The starting design is an 86-residue helical minibinder directed at a PD-(D/E)XK nuclease domain-containing protein from Cyanobacteriota. All structures and binding changes described here are computed, and none has been checked by experiment.

Target sequence: MNQGGRAVISGNVLEKTVETILQVHGYTEICRDLPKKRRRDWLLYSHEPPKRYSKQVYIGSGIYGTAIYVDFYVFNSVSIPDGLIVECKWQQAGGSVDEKLPYLNLNIQTCYPSPTVVLIDGEGMKKGAINWLTRQVDCNPNLLAVHNLTHFMIWANNHL

Starting design: MSEDIKLTLEELLSLEILVKAAIEAAERGVPEEEVEKKVKKEGGGLTFKEIYEKLKERLKRRPKAEPLLELLEYVKEEYEKGVENQ

Backbone model:
Amino acid sequence: MNQGGRAVISGNVLEKTVETILQVHGYTEICRDLPKKRRRDWLLYSHEPPKRYSKQVYIGSGIYGTAIYVDFYVFNSVSIPDGLIVECKWQQAGGSVDEKLPYLNLNIQTCYPSPTVVLIDGEGMKKGAINWLTRQVDCNPNLLAVHNLTHFMIWANNHL
Amino acid sequence: MSEDIKLTLEELLSLEILVKAAIEAAERGVPEEEVEKKVKKEGGGLTFKEIYEKLKERLKRRPKAEPLLELLEYVKEEYEKGVENQ
């Protein structure tokens, strides 16, 4: 129906890579034709296929009261029955994504409904920001891991 | 479902190089010359196209590699579009 969705036609290579990794591990996209705000409930209650995911999933409001849409929400009826969120962040030189990592961490801690892996890559990402976020894994039980692309792919071989 | 395909370290590194090159060319507007310089530095002197062809040939021989082959074609197409739009 809606002409406004550019998400299907936009080329985000990092997100396509993550999607392919999910597919290689047996996950099937569902809910693609549902509004973003309905995808979470369908993921949670469908049970079929057992390994499933959706993209751009509404999960509620963040600490500022604004809507949060996560990049990937992943379910496995056996090993991940309560869901797993994957957030993808890329920063080129001169970018400002690293300034938003404390905001992301607090939202994950207080507003995200499932354990979350953050995939961070790009030459512009300050080492100090990555190190800071990685240390939050120890004290934020909802922040499961922080990985670059290579480490995410290795992690997926062992966990997805 | 049977066992998942696991990429060897060489395959993972090759894929990472190609993905990053496509992001730089297609999504960040980095000039081709700069992208290929980084690709060659990380890829042992090989160009994007050479790494792509080697990885594609390796993946063709592996069972259950079709999603990765599709990703590889997508990455190549994005790289080429990025280069042409400069």

Binder helix 1 lies across a largely hydrophobic target surface that includes Val13, Trp90, Leu149, Met153 and Ile154, with the acidic Asp121 and Glu123 alongside. Helix 4 follows the target helix from Val13 to Val24, while the N-terminal loop reaches target Val24, His25 and Asn157. Each variant is made from and compared with the reference, the best design so far.

## Variant 1: Glu27Leu

Binder Glu27, in helix 1, rests against target Val13 and hydrogen-bonds to its backbone. With leucine here, predicted binding is about the same, and the reference stands. Leu27 meets target Ser10 and Gln92 instead, which may offset the lost bond.

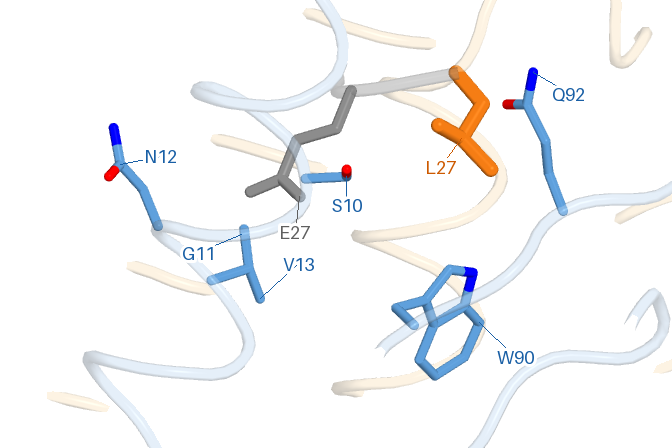
Glu27Leu is shown with the old side chain in gray, the new in orange, and target residues including Ser10, Val13 and Gln92 in blue. The close-ups each come from a single predicted structure, whose polar contacts are dashed; only those that persist from model to model count as bonds in the text.

## Variant 2: Pro67Tyr

Pro67, in binder helix 4, touches target Val24. The tyrosine variant is expected to be a comparable binder and is not kept. Tyr67 adds contact with target Gln23, but binder Ile5 loses its packing against Val24, possibly an even trade.

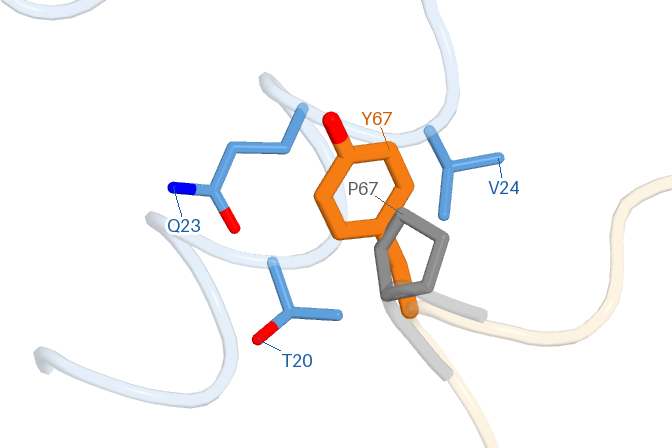
Pro67Tyr appears beside target Thr20, Gln23 and Val24.

## Variant 3: Leu12Ile

Binder Leu12, in helix 1, sits against target Met153 and Ile154. The isoleucine variant is predicted to bind more tightly and becomes the reference. Ile12 keeps those partners and also reaches target Thr150, suggesting that branching nearer the backbone suits this patch. Further along the helix, binder Ile23 and Glu27 gain contacts with target Ser10, which may also contribute.

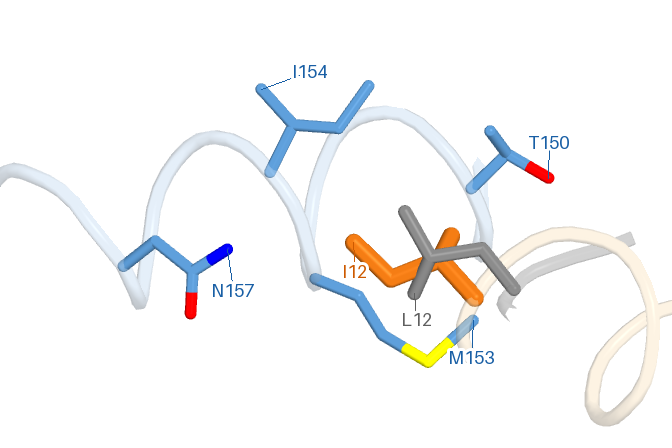
Leu12Ile is drawn with target Thr150, Met153 and Ile154.

## Variant 4: Leu7Lys

Leu7, in the binder's N-terminal loop, hydrogen-bonds through its backbone to target Asn157. The lysine variant is expected to be a far weaker binder and is dropped. It cannot be placed reliably on the target, so its contacts are unknown. Leucine's hydrophobic side chain may be needed to seat the loop.

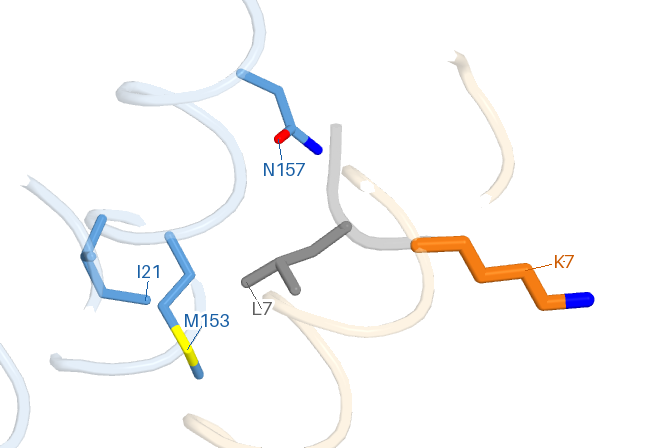
Leu7Lys is overlaid on the reference pose near target Ile21, Met153 and Asn157.

## Variant 5: Glu24Asp

Binder Glu24, in helix 1, touches and hydrogen-bonds to target Gln92, close to the like-charged target Glu123. Shortening it leaves predicted binding essentially unchanged, so glutamate stays. Asp24 preserves both the hydrogen bond and the proximity to Glu123, probably maintaining the same balance.

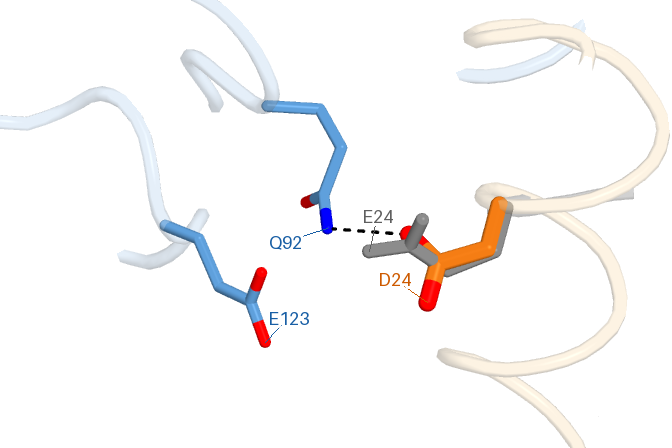
Glu24Asp is shown with target Gln92 and Glu123.

## Variant 6: Leu71Asn

Leu71, in binder helix 4, lies against target Lys16, Thr17 and Thr20. The asparagine variant is predicted to bind about as tightly and is set aside. Asn71 still touches Lys16 and Thr20 and now hydrogen-bonds to Thr17, so this partly polar patch appears to accept either chemistry.

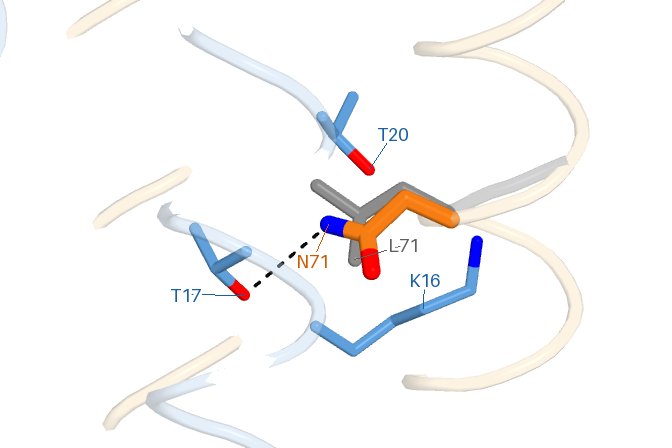
Target Lys16, Thr17 and Thr20 are drawn around Leu71Asn.

## Variant 7: Lys6Glu + Leu15Glu

In the binder, loop residue Lys6 contacts target Asn157, and Leu15 of helix 1 grazes target Met153. This variant is predicted to bind more weakly, and neither substitution is kept. Glu6 still meets Asn157, whereas Glu15 has no consistent partner on the target. A charge beside the hydrophobic patch could be costly, but the two effects are not separated.

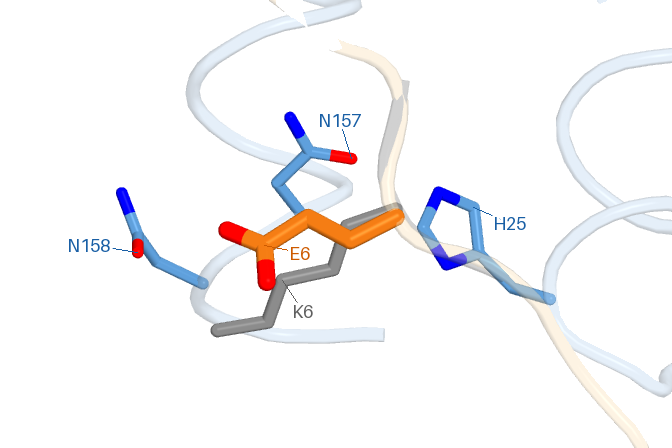
Lys6Glu is shown near target His25, Asn157 and Asn158.

## Variant 8: Glu16Thr

Binder Glu16, in helix 1, only brushes target Leu149, Thr150 and Met153. With threonine, the design is expected to be a stronger binder, and it becomes the reference. Thr16 hydrogen-bonds to Thr150. Binder Leu15 and Lys38 settle against target Met153 and Glu123, respectively, while binder Glu27 loses its bond to the backbone of target Ser10. Removing the charge plausibly helps, since Glu16 faces a mostly nonpolar patch and lies near target Asp121 in the starting design.

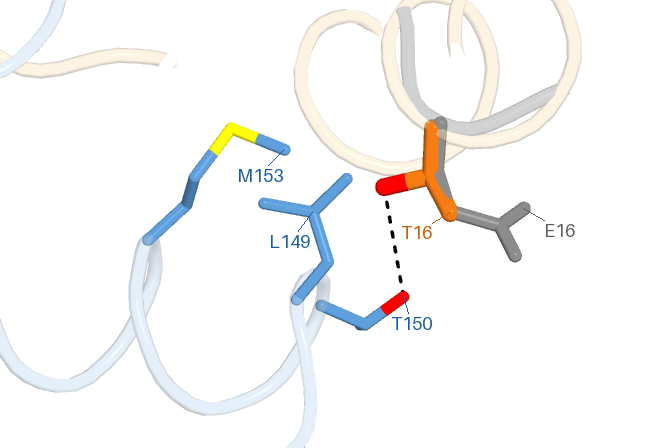
Glu16Thr appears with target Leu149, Thr150 and Met153.

## Variant 9: Ile5Glu

Binder loop residue Ile5 leans on target Val24, and their backbones are hydrogen-bonded. Little change in binding is predicted with glutamate, and the reference is retained. Glu5 only skims the target, and binder Asp4 loses its contacts with target His25 and Lys51. The contacts do not explain why these losses are tolerated.

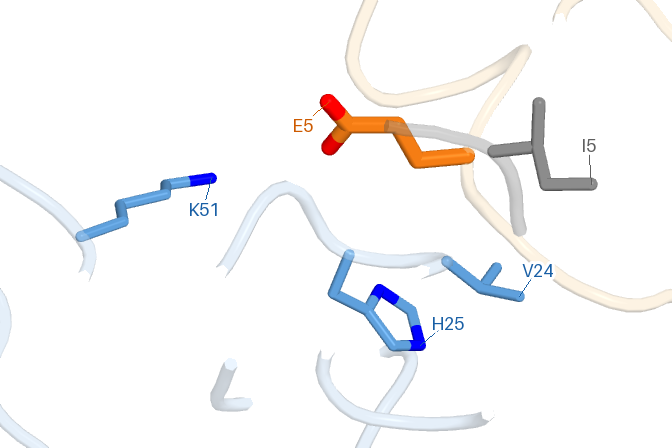
Ile5Glu is drawn beside target Val24, His25 and Lys51.

## Variant 10: Ile12Glu + Pro67Gln

Binder Ile12 covers target Thr150, Met153 and Ile154, while Pro67 now touches target Gln23. The pair of substitutions is expected to give a weaker binder and is discarded. Glu12 stays against Met153 and Ile154 and hydrogen-bonds to target Asn157, whereas Gln67 makes only glancing contact. Stripping water from a carboxylate on a hydrophobic surface is a plausible cost, though neither substitution is tested alone.

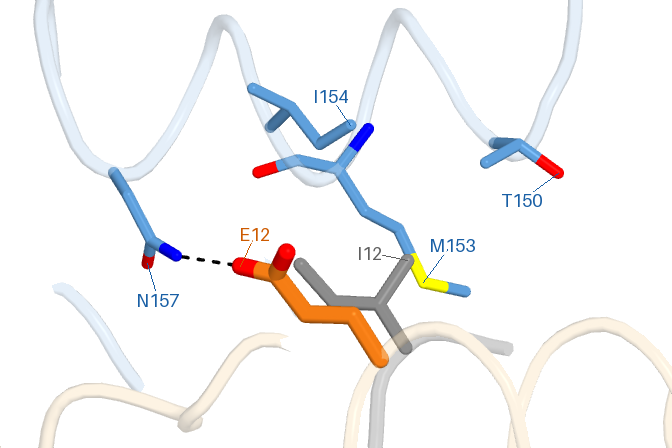
Ile12Glu is shown with target Thr150, Met153, Ile154 and Asn157.

## Variant 11: Thr16Val

Binder Thr16 hydrogen-bonds to target Thr150. Valine, similar in shape but without the hydroxyl, gives about the same predicted binding, so threonine remains. Val16 nestles against target Leu149, Thr150 and Met153, perhaps making up for the missing bond and for contacts lost at binder Asp4 and Ile5.

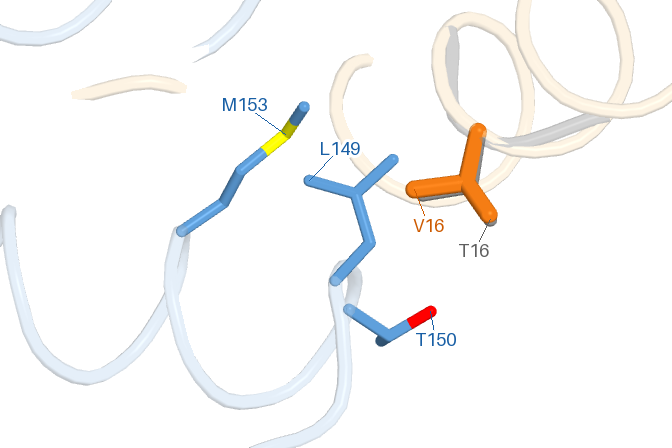
Thr16Val appears beside target Leu149, Thr150 and Met153.

## Variant 12: Glu27Lys

In the current reference, binder Glu27 rests against target Gln92. The charge-reversed variant is expected to bind similarly and is not adopted. Lys27 touches the same neutral residue, suggesting that charge matters little here.

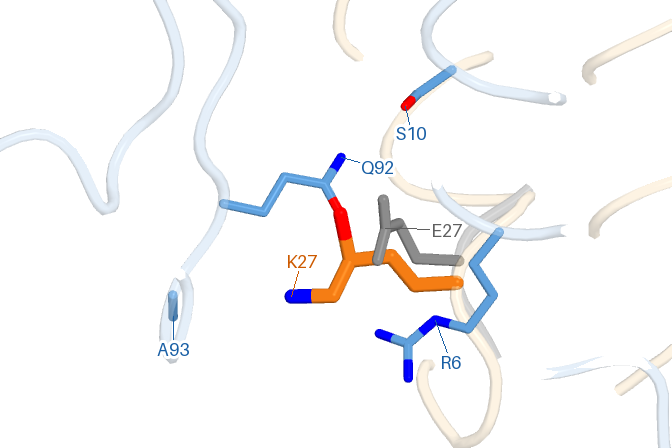
Glu27Lys is drawn with target Arg6, Ser10 and Gln92.

## Variant 13: Thr16Asn

Asparagine replaces binder Thr16, the hydrogen-bond partner of target Thr150. Predicted binding holds about level, leaving the reference in place. Asn16 also bonds to Thr150, so one small, neutral polar residue seems able to stand in for another.

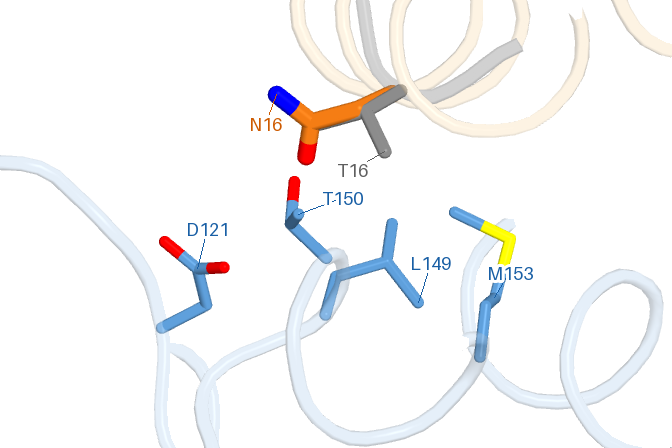
Thr16Asn is shown among target Asp121, Leu149, Thr150 and Met153.

## Variant 14: Thr16Val + Arg28Phe

In binder helix 1, Thr16 bonds to target Thr150, and Arg28 makes marginal contact with target Arg6. The combination is predicted to bind more tightly and is carried forward as the reference. Val16 lies against target Leu149, Thr150 and Met153, and Phe28 against target Trp90 and Gln92. Nearby, binder Ile23 shifts from target Ser10 to Leu14, and binder Glu24 and Glu27 gain hydrogen bonds to target Gln92 and the Asn12 backbone, respectively. Because Thr16Val alone makes little difference, aromatic packing by Phe28 is the likely source of the gain, although it may depend on valine being present.

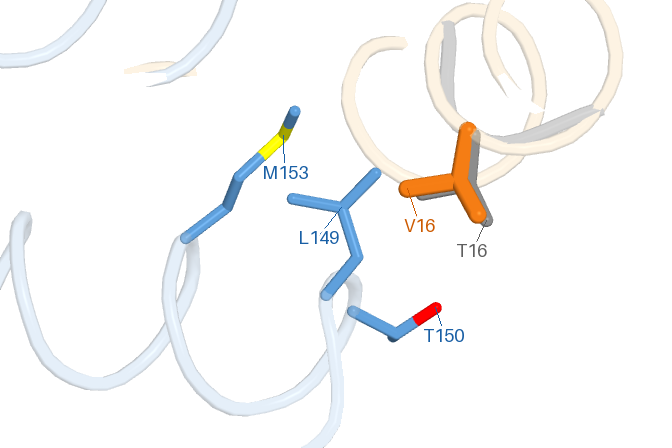
The Thr16Val substitution of this pair is drawn with target Leu149, Thr150 and Met153.

## Variant 15: Lys6Ser

Binder Lys6 lies against target Asn157. The serine variant is expected to be about as strong a binder, and lysine is kept. Ser6 maintains the contact, which apparently needs neither a long side chain nor a positive charge.

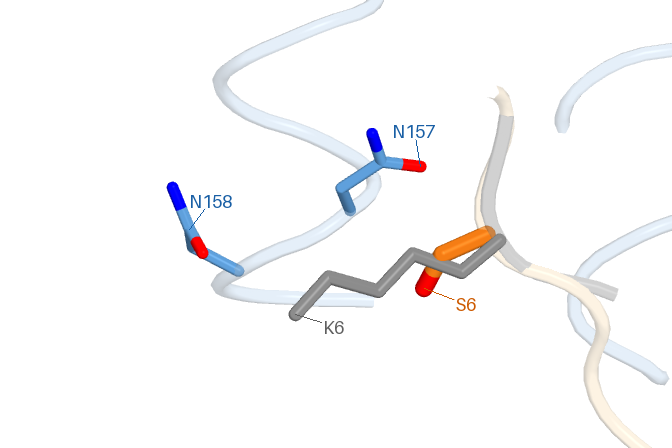
Lys6Ser appears next to target Asn157 and Asn158.

## Variant 16: Val16Trp

Binder Val16 contacts target Leu149, Thr150 and Met153. With the much larger tryptophan, predicted binding is similar, and valine stays. Trp16 touches Leu149 and Thr150, while binder Lys20 switches its salt bridge from target Asp121 to Glu123. The interface seems to accommodate the bulk without profiting from it.

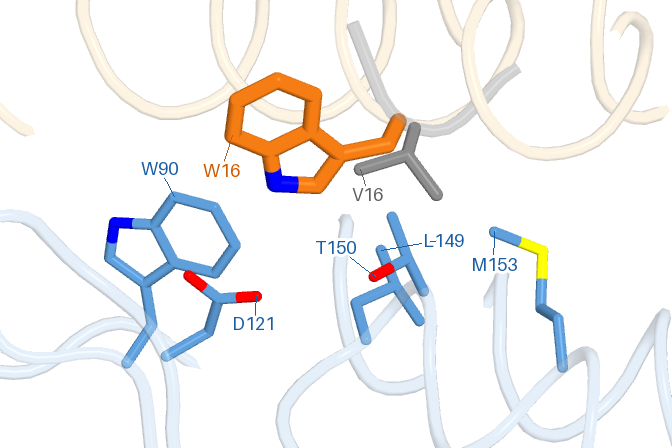
Val16Trp is shown with target Trp90, Asp121, Leu149, Thr150 and Met153.

## Variant 17: Tyr74Asp

Tyr74, in binder helix 4, rests on target Val13 and Lys16. The aspartate variant is predicted to bind about equally well and does not replace the reference. Asp74 forms a salt bridge with Lys16, which may compensate for the lost ring packing.

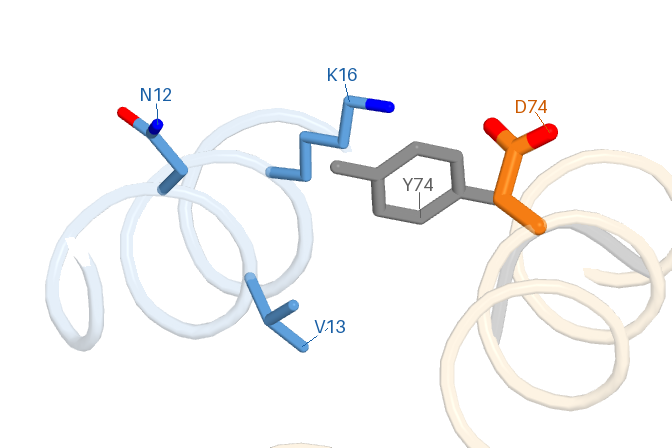
Tyr74Asp is drawn beside target Asn12, Val13 and Lys16.

## The final design and what the predictions favor

The best design overall is variant 14, which differs from the start by Leu12Ile + Glu16Val + Arg28Phe. It is predicted to bind far more tightly than the starting design, and its interface is modelled with confidence.

Final design: MSEDIKLTLEEILSLVILVKAAIEAAEFGVPEEEVEKKVKKEGGGLTFKEIYEKLKERLKRRPKAEPLLELLEYVKEEYEKGVENQ

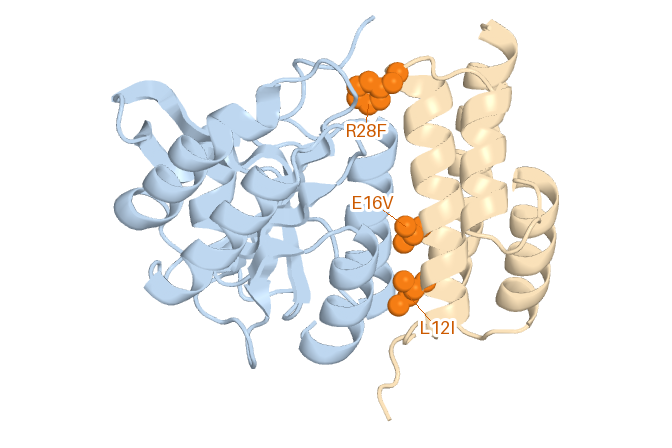
The final complex is shown with the target in pale blue, the binder in pale orange, and side chains that differ from the start as orange spheres.

The predictions favor a largely hydrophobic face on binder helix 1, with a β-branched residue at position 12 against target Thr150, Met153 and Ile154, and probably an aromatic ring at position 28 against target Trp90. Position 16 does best uncharged: threonine outranks glutamate, and valine, asparagine and tryptophan each roughly match the neutral residue they replace. Binder Val19 and Ile23 complete this face, and Lys20 and Lys38 pair with target Asp121 and Glu123, though these positions are not varied. In the binder loop, leucine is strongly preferred to lysine at position 7.

Binder positions 5, 6, 24, 27, 67, 71 and 74 tolerate the single substitutions tried, without predicted gain. The main thing to avoid appears to be charge near the target's hydrophobic patch around Met153: lysine at binder position 7, glutamate at 16 and, less certainly because they are tested only in pairs, glutamate at 12 or 15.